Scientist: The target is a CheY-like chemotaxis protein from Larkinella, possibly a single domain of it: MKNEACSFQSTAAYSINFESILVVEDNLNDHLLLHYLLRQHLQEVVPVGATSAAQAMTYLNNCYAQQNPLPILILLDLYLPRRADGWKLLRQIRSNPIYRSIPIAIFSNSTDLNDAEQAYARGAASYIKKPVSLEGWQNILLGIPRLLKVGEAAI

The starting minibinder has 87 residues: SEEEELIEILMELVEYLNSGEEIESIEPLEDLFREEMGAEKFDGIIETIKGAESKDDLRELLSSLSSEEVERLRAFAFIFRFIMRNQ

The two are predicted to dock like this:
């Protein structure tokens, strides 16, 4: 019998697994822009929003507790609202054996190279400067299937 | 000001809504905000914007909305301008 919380529930003959991307972003404009862009470019996945680190952890814990599929990717704004909050969430996910294999792409307005180095050192799969143009966002989203394949790589 | 910046974007939206042009990427944006605000509320706001004849009409609209509704409209306007600047 299928679990109901994080997955599309089907009638008896219909069983399509919908994979999710968890978007963690507290700025409403950026949050809704990311949801809009994901719907436009990755129609086979369902974006799920969290506006805080606490909401993100609640979502992951509910998926696990209810035996629903985990997100296949987490898009994490480093400023959540502060850098310390984003780093803390990254650490929480990476320190948990259940969640640590989910690829995480960090998104940030920062151009500080130290932040990119720290993101990779702390286990992010990608560090992406938030672009200022639609073309920039489209280029990044075309790269998301590559990020998903990072999660398939054998250790 | 943030309000005046929003009013300027809404004037661009007035022009778009009355132009007869249909930009394909705007429909999914509207669908998203119907979900965010409720279809009846969102569509009513859009119809009011479409009928606006001046910035003062738009100021009157903003004064009639809750702060949460203004936040959502600001996000819509931000993404709308983002799309339009890339056409």
């Amino acid at each position: 019998m299928k679990n109901e919380a994080c997955s599309f529930q089907s009638t008896a003959a219909y069983s399509i697994n919908f994979e999710s991307i968890l978007v963690v972003e507290d700025n409403l404009n950026d949050h809704l822009l990311l949801h809009y862009l994901l719907r436009q470019h990755l129609q086979e996945v369902v974006p799920v929003g969290a506006t805080s680190a606490a909401q993100a952890m609640t979502y992951l814990n509910n998926c696990y507790a209810q035996q629903n599929p985990l997100p296949i990717l987490i898009l994490l704004d480093l400023y959540l609202p502060r850098r310390a909050d984003g780093w803390k969430l990254l650490r929480q996910i990476r320190s948990n054996p259940i969640y640590r294999s989910i690829p995480i792409a960090i998104f940030s307005n920062s151009t500080d190279l130290n932040d990119a180095e720290q993101a990779y050192a702390r286990g992010a799969a990608s560090y992406i400067k938030k672009p200022v143009s639609l073309e920039g966002w489209q280029n990044i989203l075309l790269g998301i299937p590559r990020l998903l394949k990072v999660g398939e790589a054998a250790i | 000001s943030e309000e005046e910046e929003l009013i300027e974007i809404l004037m661009e939206l007035v022009e778009y809504l009355n132009s007869g042009e249909e930009i394909e990427s705007i429909e999914p944006l509207e669908d998203l905000f119907r979900e965010e605000m409720g279809a009846e509320k969102f569509d009513g706001i859009i119809e009011t914007i479409k009928g606006a004849e001046s910035k003062d009409d738009l100021r009157e609209l903003l004064s009639s909305l809750s702060s949460e509704e203004v936040e959502r409209l600001r996000a819509f306007a931000f993404i709308f301008r983002f799309i339009m600047r890339n056409q």

Where do they meet?

Colleague: The binder's second and fifth helices lie against the target's helical stretch from Leu28 to Gln40, and the fifth also reaches Ser133, Leu134 and Trp137. All structures and binding effects here are computed predictions, not laboratory measurements. Each trial alters the template, meaning the best design so far.

Scientist: The first trial pairs E53K with F82L. The binder's Glu53 is in a loop with no steady target contact, while Phe82, in the fifth helix, touches the target's Leu33, Ser133, Leu134 and Trp137. Does the pair help, hurt or make no difference?

Colleague: It helps predicted binding greatly and becomes the template. Lys53 makes no steady contact either, Leu82 packs only against the target's Leu33, and the binder's Leu32 gains the target's His35. A smaller side chain at 82 may let the helices settle better, but neither substitution can be credited alone.

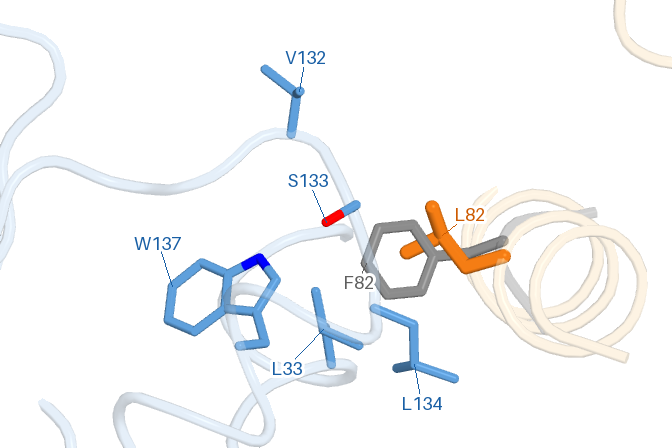
F82L beside the target's Leu33, Leu134 and Trp137, with the old side chain gray, the new one orange and target residues blue. Throughout, dashed lines are the polar contacts of just the one model drawn; the discussion ignores those that don't recur across predictions.

Scientist: The binder's Leu32, in the second helix, rests on the target's His35 and Tyr36. Would L32T bind less well than the template?

Colleague: Yes, far less well by prediction, with no reliable placement on the target. Threonine is shorter, more polar and less suited to helices, so it probably cannot cover those rings.

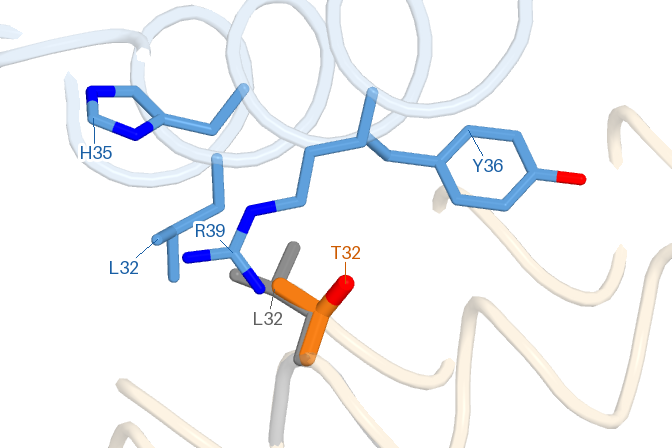
L32T, overlaid on the template's pose, near the target's His35 and Tyr36.

Scientist: Arg74, in the binder's fifth helix, only grazes the target's Asn29. Is R74Y bad news for binding?

Colleague: Yes, predicted binding is worse. Tyr74 does pack against Asn29, and the binder's Leu32 gains the target's Arg39, so the contacts don't explain the decline.

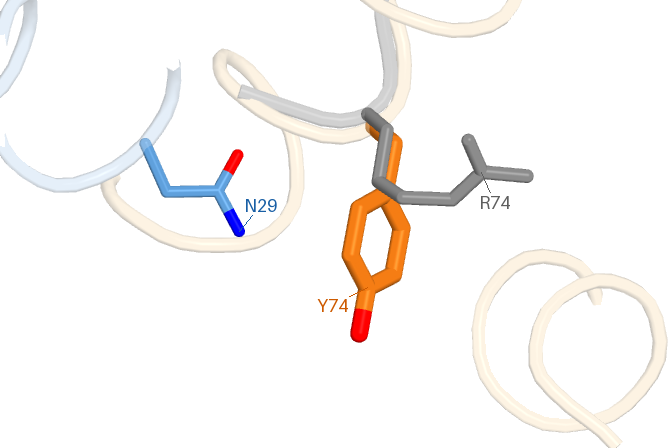
R74Y beside the target's Asn29.

Scientist: The binder's Glu36, in the second helix, leans on the target's Leu32. Would E36R tighten or loosen the grip?

Colleague: Loosen it considerably, the prediction says. Arg36 keeps that contact and hydrogen-bonds to the target's His35, but the binder's Leu32 loses His35 and its Arg72 loses the target's Leu28. The long, positive side chain may disturb the surrounding packing more than its new bond repays.

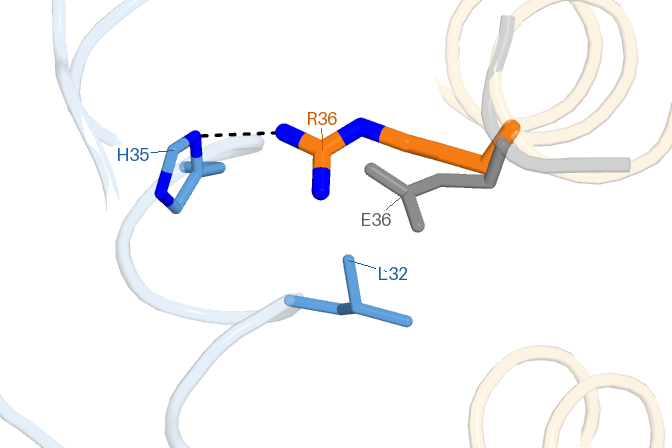
E36R with the target's Leu32 and His35.

Scientist: In the binder's fifth helix, Phe78 touches the target's Asn29 and Leu33, and Ile79 touches its Leu32, Leu33 and Tyr36. Do F78S and I79V together do anything to binding?

Colleague: Yes, they sharply weaken it in the prediction. Ser78 only brushes Asn29, and Val79 no longer reaches Tyr36. Other contacts reshuffle, with the binder's Leu29 and Leu32 replacing its Phe33 and Glu36 against the target's Leu32. Shrinking both side chains probably leaves the hydrophobic center underfilled, though their shares can't be separated.

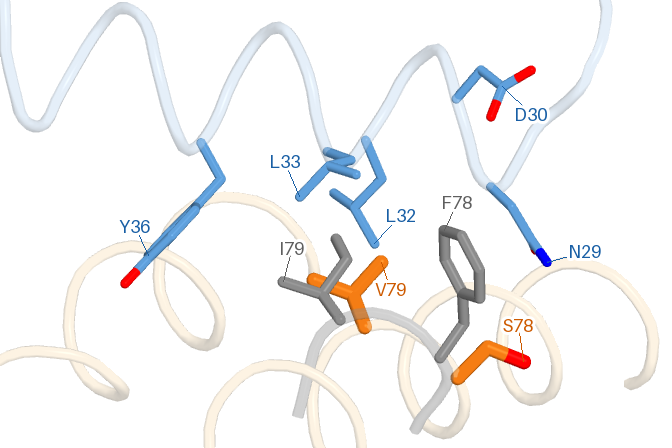
F78S and I79V facing the target's Asn29, Leu32, Leu33 and Tyr36.

Scientist: How would you rate E35K with I79L? The binder's Glu35, in the second helix, forms a salt bridge with the target's Arg39, and Ile79 has the contacts I just gave.

Colleague: The pair badly hurts predicted binding, and no dependable pose emerges. Lysine would put a positive charge beside Arg39, while leucine branches differently from isoleucine and might fit poorly. Either could be responsible.

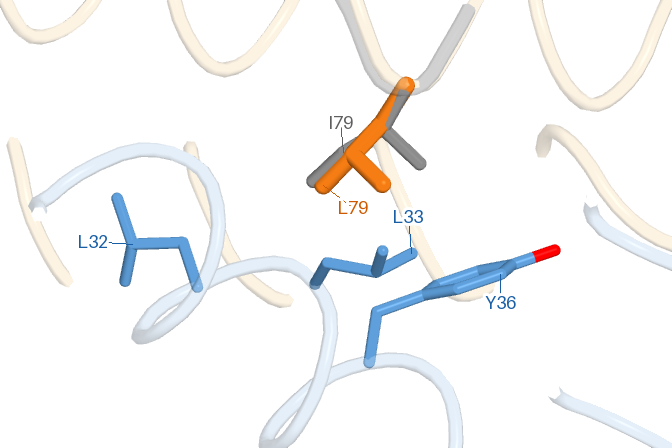
I79L, overlaid on the template's pose, near the target's Leu32, Leu33 and Tyr36.

Scientist: Ala75, in the binder's fifth helix, sits against the target's Asn29. Would the A75M variant bind less well than the template?

Colleague: Yes, it is expected to bind far less well, and its position is uncertain. Alanine's methyl group allows a close approach, and methionine probably needs more room than there is.

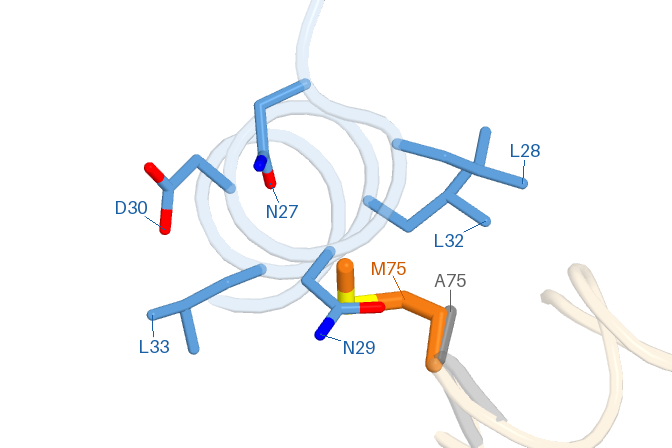
A75M, overlaid on the template's pose, near the target's Leu28, Asn29 and Leu32.

Scientist: The binder's Leu82 packs against the target's Leu33. Is L82I bad news?

Colleague: Yes, very bad news for predicted binding. Ile82 touches the target's Leu134 instead of Leu33. The two side chains are the same size, so shape is the likely cause: isoleucine branches next to the backbone, which restricts where it can point in a helix.

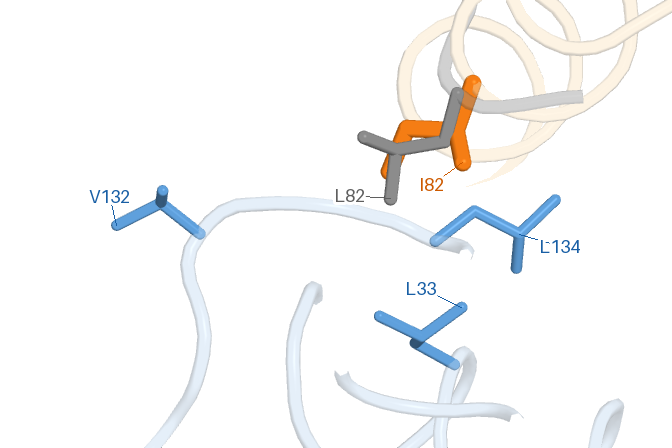
L82I among the target's Leu33, Val132 and Leu134.

Scientist: Back to the binder's Ala75, against the target's Asn29. Would A75Y tighten or loosen the grip?

Colleague: The predicted grip loosens greatly, with no trustworthy arrangement of the two chains. As with methionine, crowding seems likely, and tyrosine's rigid ring has even fewer ways to move aside.

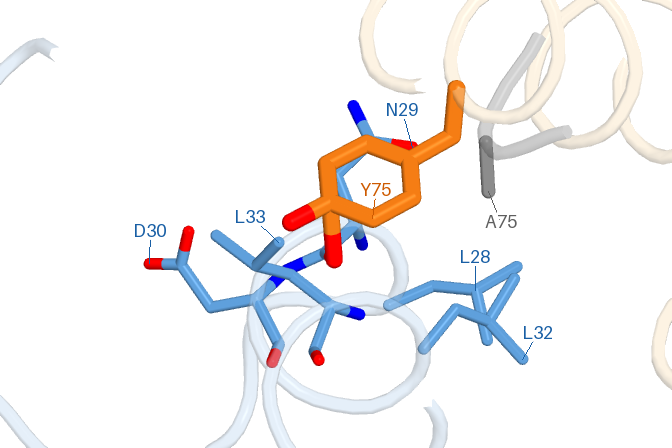
A75Y near the target's Leu28, Asn29 and Leu33.

Scientist: The binder's Arg72, in the fifth helix, lies against the target's Leu28. Does R72S do anything to binding?

Colleague: Yes, it weakens predicted binding. Ser72 hardly reaches Leu28. Arginine is charged at its tip, but its long carbon stem can cover a hydrophobic neighbor, and serine probably leaves that surface exposed.

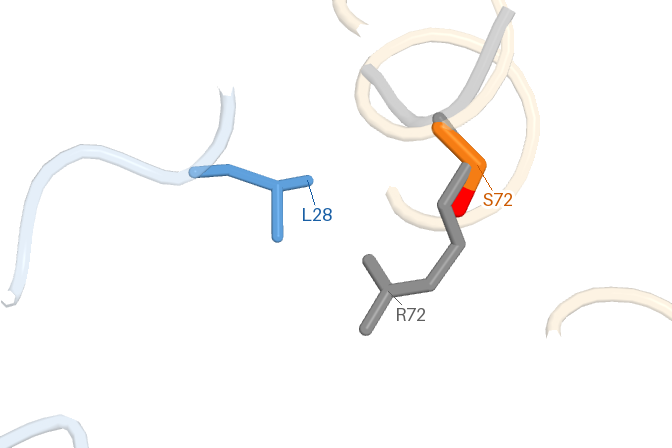
R72S beside the target's Leu28.

Scientist: Rate A75L with I83M, both in the binder's fifth helix. Ala75 touches the target's Asn29, and Ile83 its Tyr36. Helpful, harmful or neutral?

Colleague: Very harmful in the prediction, which finds no convincing pose. Leucine fits the pattern of larger residues seeming to crowd position 75, so this says little about methionine at 83 by itself.

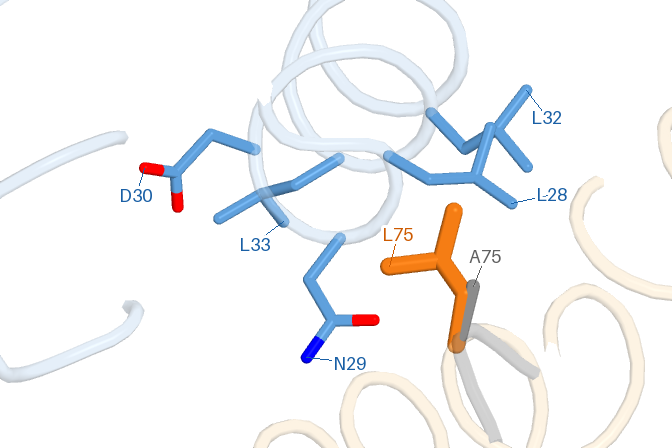
A75L, overlaid on the template's pose, near the target's Leu28, Asn29 and Leu32.

Scientist: The binder's Leu82 touches the target's Leu33, and Asn86, at the end of the same helix, touches its Leu134. Would L82W with N86I bind less well than the template?

Colleague: Yes, modelled binding is much weaker. Trp82 reaches the target's Leu33, Ser133, Leu134 and Trp137, as the original phenylalanine does, while Ile86 scarcely meets Leu134. The binder's Phe78 loses the target's Asn29 and Leu33, and its Ile79 loses the target's Leu32. The large ring may prop the helix away, though N86I could also contribute.

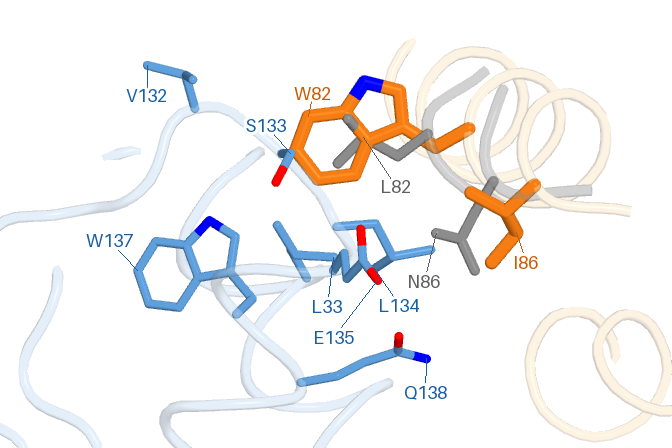
L82W and N86I near the target's Leu33, Ser133, Leu134 and Trp137.

Scientist: The binder's Leu29, in the second helix, packs against the target's Tyr36. Is L29R bad news?

Colleague: Yes, predicted binding falls steeply, and the binder has no settled placement. Arginine probably brings charge into a spot suited to hydrophobic packing, and the target's nearby Arg39 may repel it.

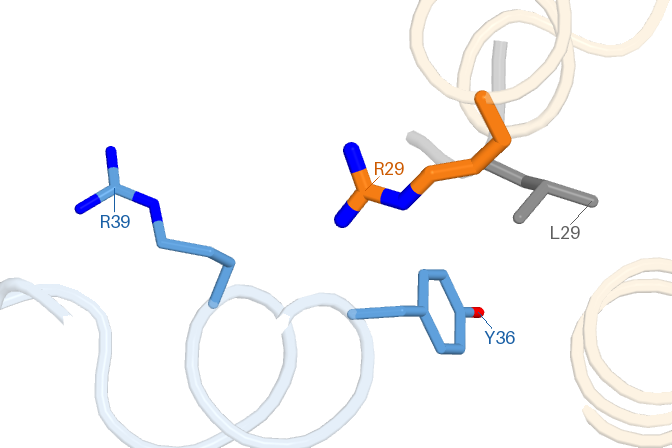
L29R near the target's Tyr36 and Arg39.

Scientist: The binder's Pro28, in the second helix, touches the target's Tyr36 and Gln40, and Leu82 touches its Leu33. Would P28H with L82Y tighten or loosen the grip?

Colleague: Loosen it greatly, by prediction, leaving the pose unresolved. Both substitutions put an aromatic ring in place of a smaller side chain. Tyrosine fits the suspicion that position 82 dislikes bulk, but histidine could equally spoil proline's close fit.

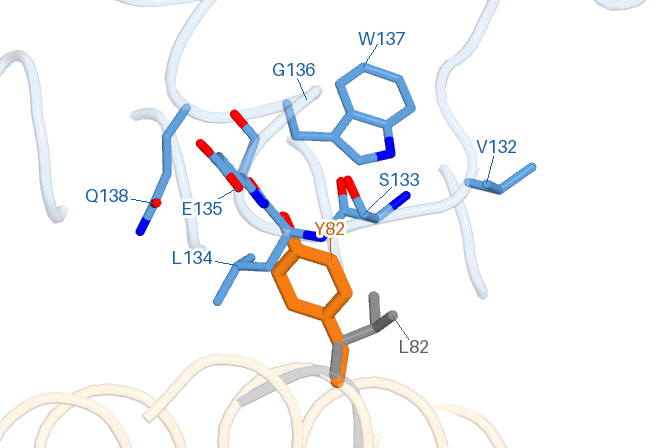
L82Y, overlaid on the template's pose, near the target's Ser133, Leu134 and Trp137.

Scientist: Return to the binder's Leu32, on the target's His35 and Tyr36. Does L32E do anything to binding?

Colleague: Yes, it greatly weakens predicted binding, and no credible pose appears, even with the target's Arg39 nearby as a possible charge partner. Together with threonine, this suggests the position needs a hydrophobic side chain.

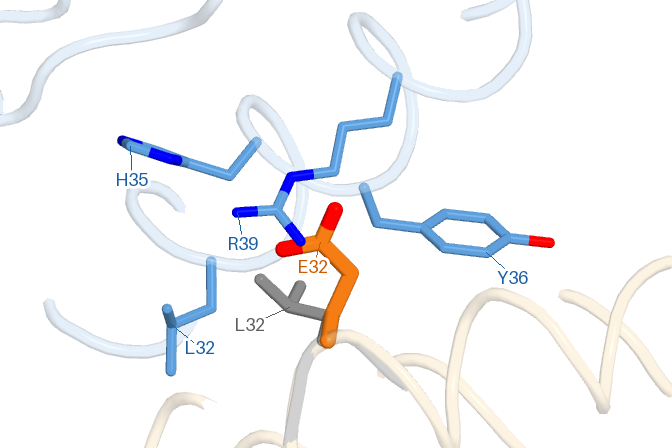
L32E, overlaid on the template's pose, near the target's His35, Tyr36 and Arg39.

Scientist: The binder's Ser25, in the second helix, makes a backbone hydrogen bond to the target's Tyr36. Does S25E help, hurt or leave things unchanged?

Colleague: It helps predicted binding and becomes the template. Glu25 keeps that bond, and the binder's Leu32 trades the target's His35 for Arg39. Glutamate may stabilize the helix better than serine, but that is a guess, since it adds no contact of its own and R74Y also brings Leu32 to Arg39 yet fares worse.

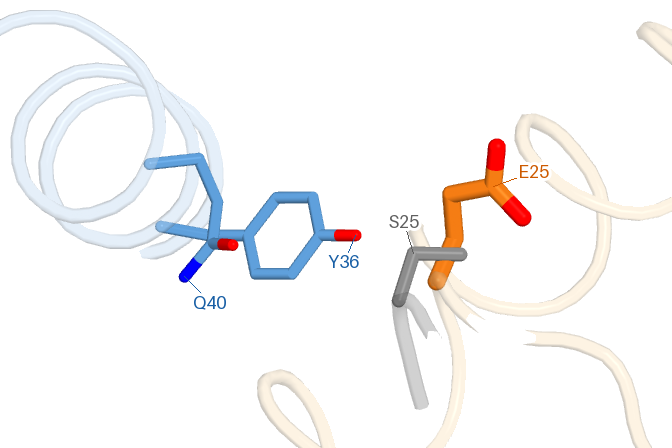
S25E beside the target's Tyr36 and Gln40.

Scientist: Which design is best overall?

Colleague: The one carrying S25E, E53K and F82L. It is predicted to bind far better than the start, with a confidently modelled interface: SEEEELIEILMELVEYLNSGEEIEEIEPLEDLFREEMGAEKFDGIIETIKGAKSKDDLRELLSSLSSEEVERLRAFAFIFRLIMRNQ

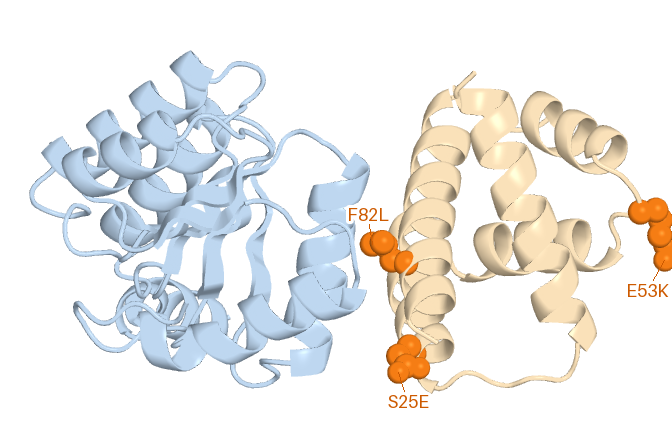
The final complex, with the target pale blue, the binder pale orange and side chains that differ from the start as orange spheres.

Scientist: So what does this target want from a binder?

Colleague: The predictions favor close hydrophobic packing around the target's Leu32, Leu33 and Tyr36. On the binder, that means leucine at 29 and 32, a tiny alanine at 75, and leucine rather than isoleucine at 82. Pro28, Phe78, Ile79, Ile83 and Asn86 also carry the interface, though they are only ever changed in pairs.

Around that center, the favored binder has Arg72 covering the target's Leu28, Glu35 pairing with its Arg39, glutamate at 25 and 36, and arginine rather than tyrosine at 74. The predictions argue against bulk at 75, polar or charged replacements at 29 and 32, arginine at 36 and, less certainly, aromatic rings at 82. They also warn against chasing an extra contact that costs the packing around it.